Mutating an antibody against a transcription factor 3C subunit

The target is a general transcription factor 3C polypeptide 5-like protein from the 50 kb inversion clade, possibly a single domain of it. The binder is an antibody Fv with a heavy and a light chain.

Target sequence: MEPVLAIGFDIKEIPKKVNWEEYIPQDSDQWESQMVVSRMFDERPIWPKDSLTERLIDKGLSFSHGMLRRLLSRISYYFSSGPFLRFWIKKGYDPRKDPGSRM

Starting antibody: VH: EVQLVESGGGVVQPGGSLRLSCVASGFTFSKYGMNWVRQAPGKGLEWVAFVSFNGNKKYYAESVRGRFTISRDDSKNTVFLQMDSLRPEDTAIYYCAKQVNANGPGSALFGLDHWGQGTLVTVSS VL: QSALTQPASVSGSPGQSITISCTGTTSDVVLLMFVSWYQQHPGKAPKAIIFDVNKRLSGISNRFSGSKFGNTASLTISGLQAEDEADYYCAAGRLNGPMLFGGGTKVTVL

This is the structural model for those sequences.
Amino acid sequence: MEPVLAIGFDIKEIPKKVNWEEYIPQDSDQWESQMVVSRMFDERPIWPKDSLTERLIDKGLSFSHGMLRRLLSRISYYFSSGPFLRFWIKKGYDPRKDPGSRM
Amino acid sequence: EVQLVESGGGVVQPGGSLRLSCVASGFTFSKYGMNWVRQAPGKGLEWVAFVSFNGNKKYYAESVRGRFTISRDDSKNTVFLQMDSLRPEDTAIYYCAKQVNANGPGSALFGLDHWGQGTLVTVSS
Amino acid sequence: QSALTQPASVSGSPGQSITISCTGTTSDVVLLMFVSWYQQHPGKAPKAIIFDVNKRLSGISNRFSGSKFGNTASLTISGLQAEDEADYYCAAGRLNGPMLFGGGTKVTVL
């Protein structure tokens, strides 16, 4: 499993959406976990890292650090610097181009 | 047209056994998880069991664990519920229901988009 | 005790809007992001109306809508009609585990 993709804040092109369903067996325990995390990003395309973790715990979902990172690596990326430094960001979404993302 | 037809209900004494069948048509059966849901007379809905599309995952309500077994036979488009050690509280209409397959057909998380008419199971002395 | 709590009954007059709540209990082990809603008329099998919080099934009137806020999912019926009188159930699953139904809500049209 690859680590979550980090990109420089000045990089113009952000990571494209990936169809993770092609890589995970549909009947695996990981598939359901991946779907939950994916759905959180459908509801909100950018998450403060602590808020995402807190939300999962509130739902009774306690993933190990390594497991959560693997799930995130398929759906999200982060900037290595700049105003969004501590955020998980949905692949395909660019918060630098959305004034609402700073709220 | 999706259709689900349950059968195998009947009257049985406590401790007895019954096997319910649900024959499906109108969709590619092997791609969908299937569920049994029951409703005691005058009561609400109670989920009973789930089997994944390929049969590899099975989940049961705590009230039936160890007594009921769900299975499927894709060659007959049929899901089964083997009910052993029946108790009076198992008395209910038993519905077969198809999992809606939005993005992951092997998961128990998704809703039940089509339901059969139900088959009545009565457990009494 | 059910992990999903619904009011026992809700009533409204024709043309009004009503809302049925579905709340996770103190231990929210069910995933309301996948909540589904079912309508059941007396003597009939349940019929799916909404899945995944707010996605209506084909053929379901747009008077039915769903939403979720915090640990509560809601079904709203606008423009209430006599045929909406029925029992309504929410359901949600656990990760790699069972599905659970709420206790049901009887809707009465006055």

The site spans a loop around Q26 and D27, a helical stretch from D29 to E43, and a second patch from R55 to F63. Numbering is sequential along each chain. Antibody residues are marked heavy or light, and unmarked residues belong to the target. All structures and outcomes here come from computer prediction, with no assay behind them. Each trial is compared with the parent, the best design up to that point.

1. Q: What does heavy N103->K do in CDR-H3, where the asparagine only grazes W31? A: Computed binding goes down, and the starting design remains the parent. The variant cannot be placed on the target with confidence, so there are no contacts to explain the loss.

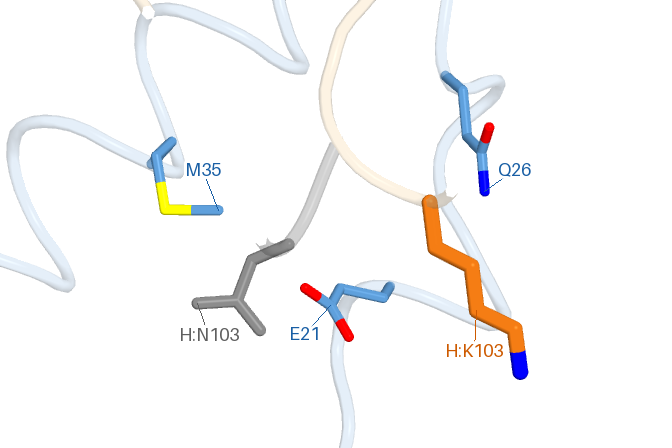
Heavy N103->K is overlaid on the parent's pose near E21, Q26 and M35, with the old side chain gray, the new one orange and target residues blue. The close-ups each come from a single predicted structure, whose polar contacts are dashed; the discussion ignores those that don't recur across predictions.

2. Q: Light L95 in CDR-L3 rests against E32, L61 and F63, so what follows from light L95->S? A: The mutation is predicted to destabilize the complex and is dropped. No reliable pose emerges. A small, polar serine probably cannot cover the hydrophobic surface that leucine does.

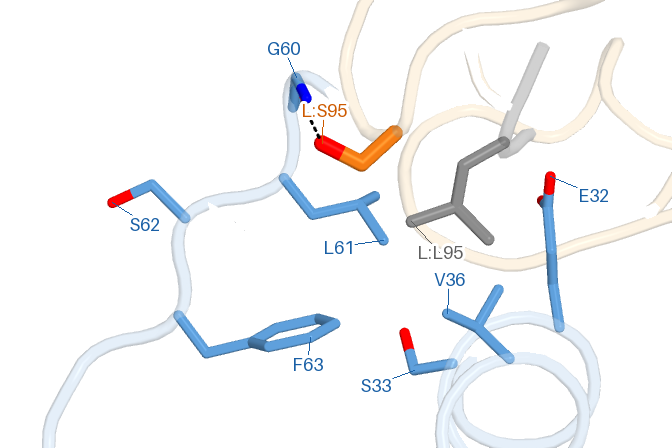
Light L95->S is shown with E32, L61 and F63.

3. Q: How does heavy Q99->N + heavy N103->K + light M33->L fare? In CDR-H3, heavy Q99 has no lasting contact and heavy N103 brushes W31, while light M33 in CDR-L1 lies against V36 and R39 and bonds to R39 through its backbone. A: Computed binding goes up, and all three carry forward. The pose shifts: light L33 packs against R39, M40 and E43, and light V30 reaches M40. Heavy N99 stays off the target, heavy K103 grazes Q26, and heavy N56 loses its hydrogen bond to D27. Better hydrophobic coverage of M40 may help, but no mutation can be credited individually.

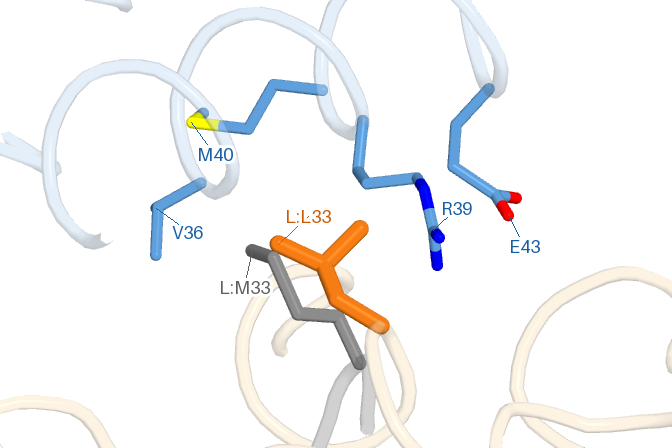
Light M33->L is shown with V36, R39, M40 and E43.

4. Q: What happens with light L33->T + light F34->Y, in a CDR-L1 pair that covers R39, M40 and E43 with leucine and M35, V36 and R39 with phenylalanine? A: Computed binding goes down sharply, so the parent stands. The pose becomes uncertain. Both mutations bring a hydroxyl to a largely hydrophobic contact, and threonine also has less reach, though either could be responsible.

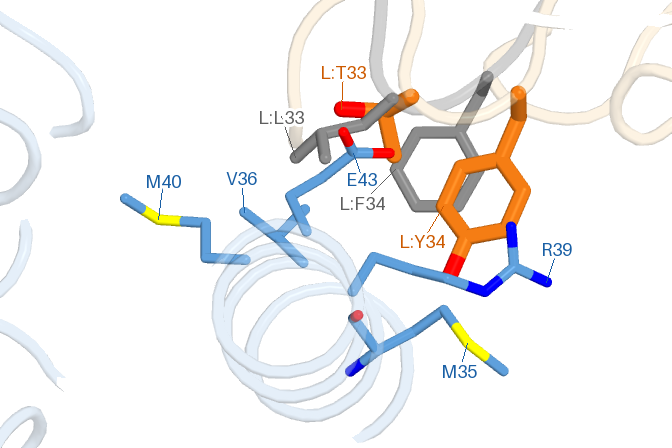
Light L33->T + light F34->Y is overlaid on the parent's pose beside M35, V36, R39, M40 and E43.

5. Q: Heavy F110 in CDR-H3 packs against W31 and M35, and light V29 in CDR-L1 against the target's W47; what comes of heavy F110->G + light V29->E? A: The pair is predicted to stabilize the complex and joins the parent. Heavy G110 makes no lasting contact, but heavy K103 now lies against W31, and light L33 gains a backbone hydrogen bond to R39. Light E29 just reaches R55. Opposite charges may help there, or glycine may let CDR-H3 settle differently; the trial cannot separate the two.

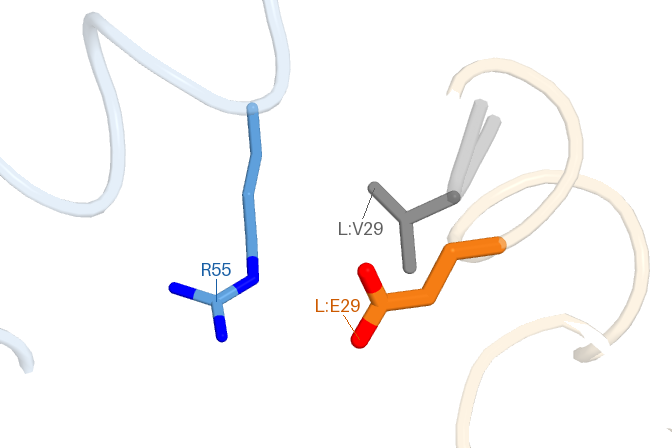
Light V29->E is shown near R55, with the old binder overlaid on the new pose.

6. Q: What does light L95->S do in this parent, where the leucine contacts E32 and F63? A: Computed binding goes down, and leucine is retained. The serine hydrogen-bonds to the backbone of G60 and the pose moves, adding a bond from light S27 to K59 but pulling heavy K103 off W31. With the same result in two parents, hydrophobic bulk here appears more useful than a new polar contact.

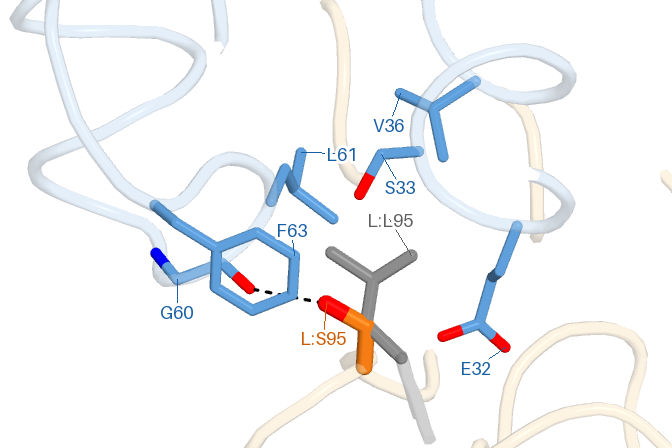
Light L95->S is shown with E32, G60, L61 and F63.

7. Q: How does the complex respond to light E29->V + light N96->R, given that the glutamate skims R55 and the CDR-L3 asparagine hydrogen-bonds to the backbone of D29? A: The pair is predicted to destabilize it and is discarded. The arginine only brushes D29, E32, S33 and F63. The valine still skims R55, but light V30 stops packing there. Losing the asparagine's bond, the glutamate's charge or both could account for the result.

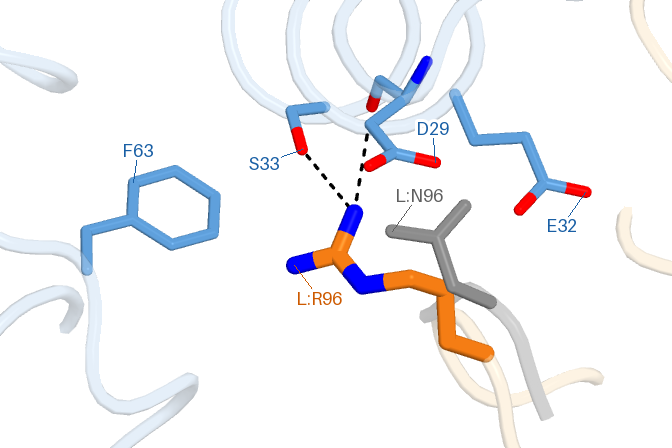
Light N96->R is shown with D29, E32, S33 and F63.

8. Q: Heavy N54 in CDR-H2 hydrogen-bonds to D27, so what is the effect of heavy N54->S? A: Computed binding goes up, and this variant becomes the parent. Serine makes a hydrogen bond to the same residue. Its shorter side chain may fit the carboxylate more comfortably, though the contacts themselves do not explain the gain.

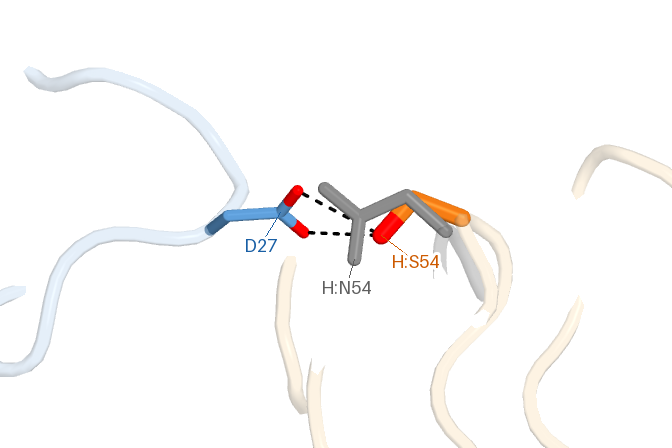
Heavy N54->S is shown with D27.

9. Q: What about heavy G106->D + heavy L109->N + light G97->A? The two glycines, in CDR-H3 and CDR-L3, lightly touch E32, and the CDR-H3 leucine packs against E32 and M35. A: Together they are predicted to destabilize the complex, and none is kept. Heavy N109 retains only M35, light A97 has no stable contact, and heavy F53 comes off D27. Heavy D106 sits at the edge of E32, so repulsion between the acids may add to the lost packing.

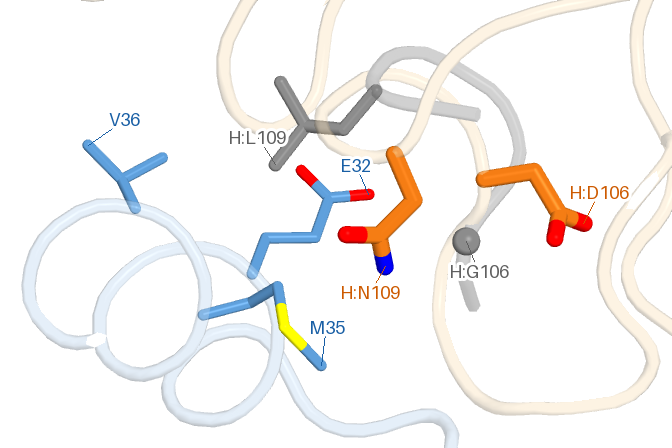
Heavy G106->D + heavy L109->N is shown with E32, M35 and V36.

10. Q: What results from heavy G104->H + heavy L109->R + light L33->H? The CDR-H3 glycine brushes Q26 and W31, heavy L109 covers E32 and M35, and light L33 covers R39, M40 and E43, with a backbone bond to R39. A: Computed binding goes down steeply, leaving the parent in place. No trustworthy pose is found. Swapping two packing leucines for polar residues is one plausible cause, and crowding at the former glycine is another.

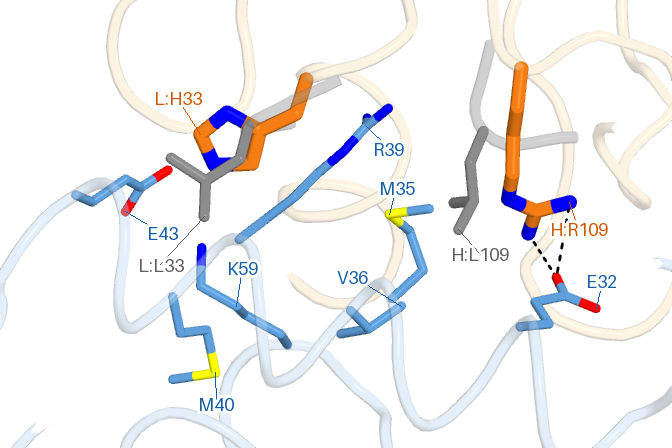
Heavy L109->R + light L33->H is shown with E32, M35, R39, M40 and E43.

11. Q: Where does heavy G104->L + light L33->I + light F34->V lead, with the glycine close to Q26 and W31 and the light-chain pair spread over M35, V36, R39, M40 and E43? A: The set is predicted to destabilize the complex severely and is rejected. The pose is again unresolved. All three replacements are hydrophobic, which suggests that shape matters too: isoleucine branches closer to the backbone than leucine, valine is much smaller than phenylalanine, and the glycine position may have little spare room.

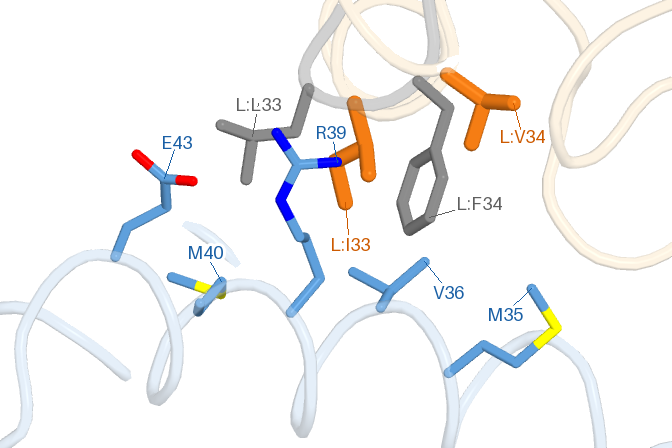
Light L33->I + light F34->V is overlaid on the parent's pose beside M35, V36, R39, M40 and E43.

12. Q: Heavy A102 in CDR-H3 has no persistent target contact; what does heavy A102->S do? A: Computed binding stays about level, and the parent keeps alanine. Serine does not engage the target either, so its hydroxyl presumably has little to offer.

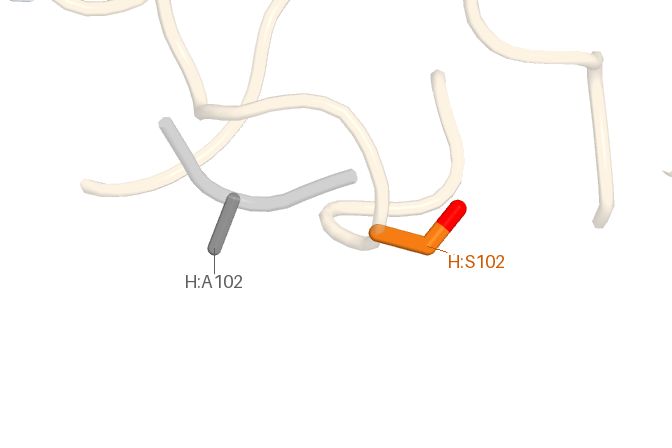
Heavy A102->S is shown with the old binder overlaid on the new pose and no target residue near enough to draw.

13. Q: How does heavy F53->L fare in CDR-H2, where the ring lies against Q26 and D27? A: The predicted stability of the complex is essentially unchanged, and phenylalanine stays. Leucine touches both residues only faintly, and heavy L109 loses its packing on M35. The ring's contact with this polar loop seems to contribute little.

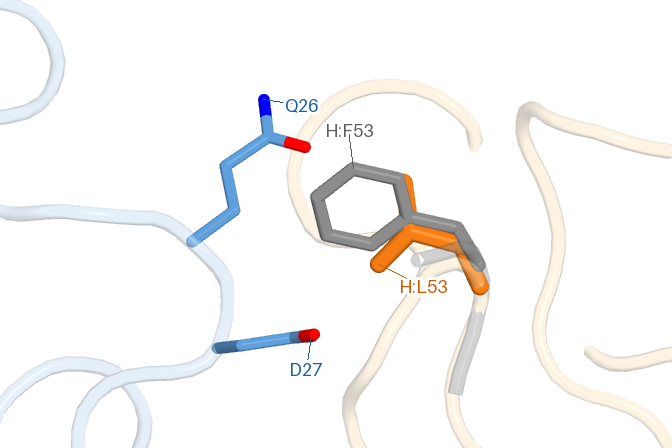
Heavy F53->L is shown with Q26 and D27.

14. Q: What follows from heavy A108->P in CDR-H3, where the alanine's backbone hydrogen-bonds to E32? A: Computed binding goes up, and proline enters the parent. It has no amide hydrogen to donate and makes no lasting target contact. However, the backbone of heavy G104 gains hydrogen bonds to Q26 and to the backbone of D27. Proline may hold the loop in a shape that favors these bonds.

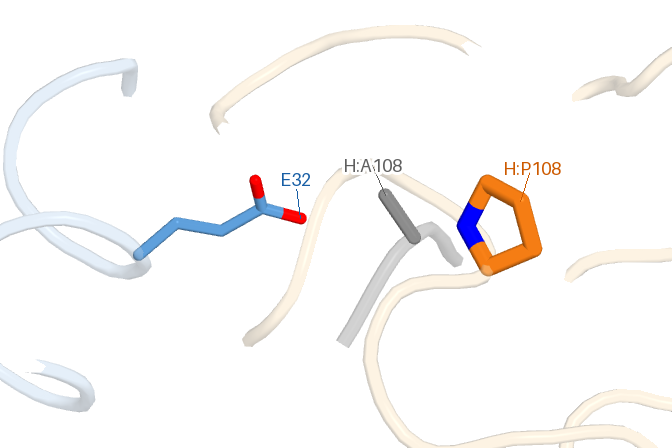
Heavy A108->P is shown with E32.

15. Q: Heavy S52 in CDR-H2 hydrogen-bonds to D27, so what does heavy S52->Y bring? A: It is predicted to destabilize the complex and is not adopted. Tyrosine bonds to E32 instead, while heavy F53, heavy S54 and heavy K57 all lose contacts with D27. The large ring probably pushes CDR-H2 away from that residue, trading several interactions for one.

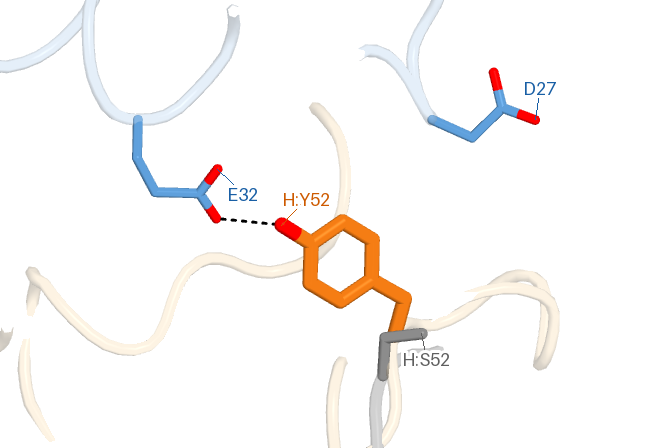
Heavy S52->Y is shown with D27 and E32.

The best design overall comes from trial 14. It carries heavy N54->S + heavy Q99->N + heavy N103->K + heavy A108->P + heavy F110->G + light V29->E + light M33->L. Its computed binding is far above that of the start, and its interface is predicted with confidence.

Final antibody: VH: EVQLVESGGGVVQPGGSLRLSCVASGFTFSKYGMNWVRQAPGKGLEWVAFVSFSGNKKYYAESVRGRFTISRDDSKNTVFLQMDSLRPEDTAIYYCAKNVNAKGPGSPLGGLDHWGQGTLVTVSS VL: QSALTQPASVSGSPGQSITISCTGTTSDEVLLLFVSWYQQHPGKAPKAIIFDVNKRLSGISNRFSGSKFGNTASLTISGLQAEDEADYYCAAGRLNGPMLFGGGTKVTVL

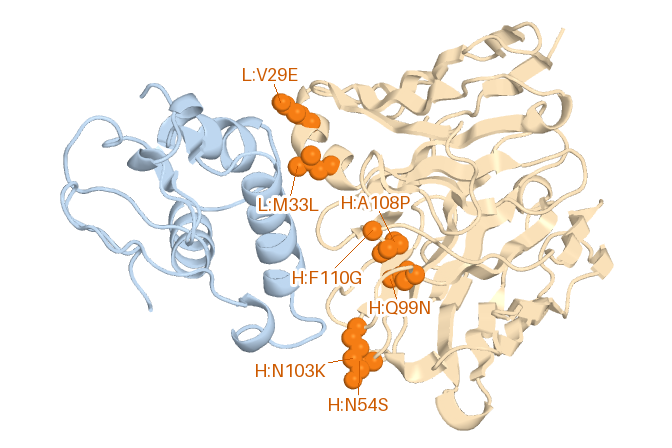
The whole final complex is shown with the target pale blue, the binder pale orange and side chains that differ from the start as orange spheres.

At the acidic end of the site, the predictions favor small hydrogen-bond donors around D27, namely heavy S52 and heavy S54, with heavy K57 forming a salt bridge to D29. In CDR-H3, they favor proline at heavy 108, in a loop where heavy G104 bonds to Q26 and D27, and heavy G106 and heavy S107 bond to E32. Light N96 adds hydrogen bonds to D29 and E32.

Elsewhere, the modelled interface rests on well-fitted hydrophobic side chains: heavy P105 and heavy L109 on M35, light L33 and light F34 along the helix from M35 to E43, light V30 on M40 and L56, and light L95 on F63. Acidic partners meet the arginines, with light D52 pairing with R39 and light E29 with R55.

The predictions argue against serine at light 95 and tyrosine at heavy 52. They also disfavor replacing light L33, light F34, heavy G104 or heavy L109, although those replacements are seen only in combinations, so their individual costs remain uncertain.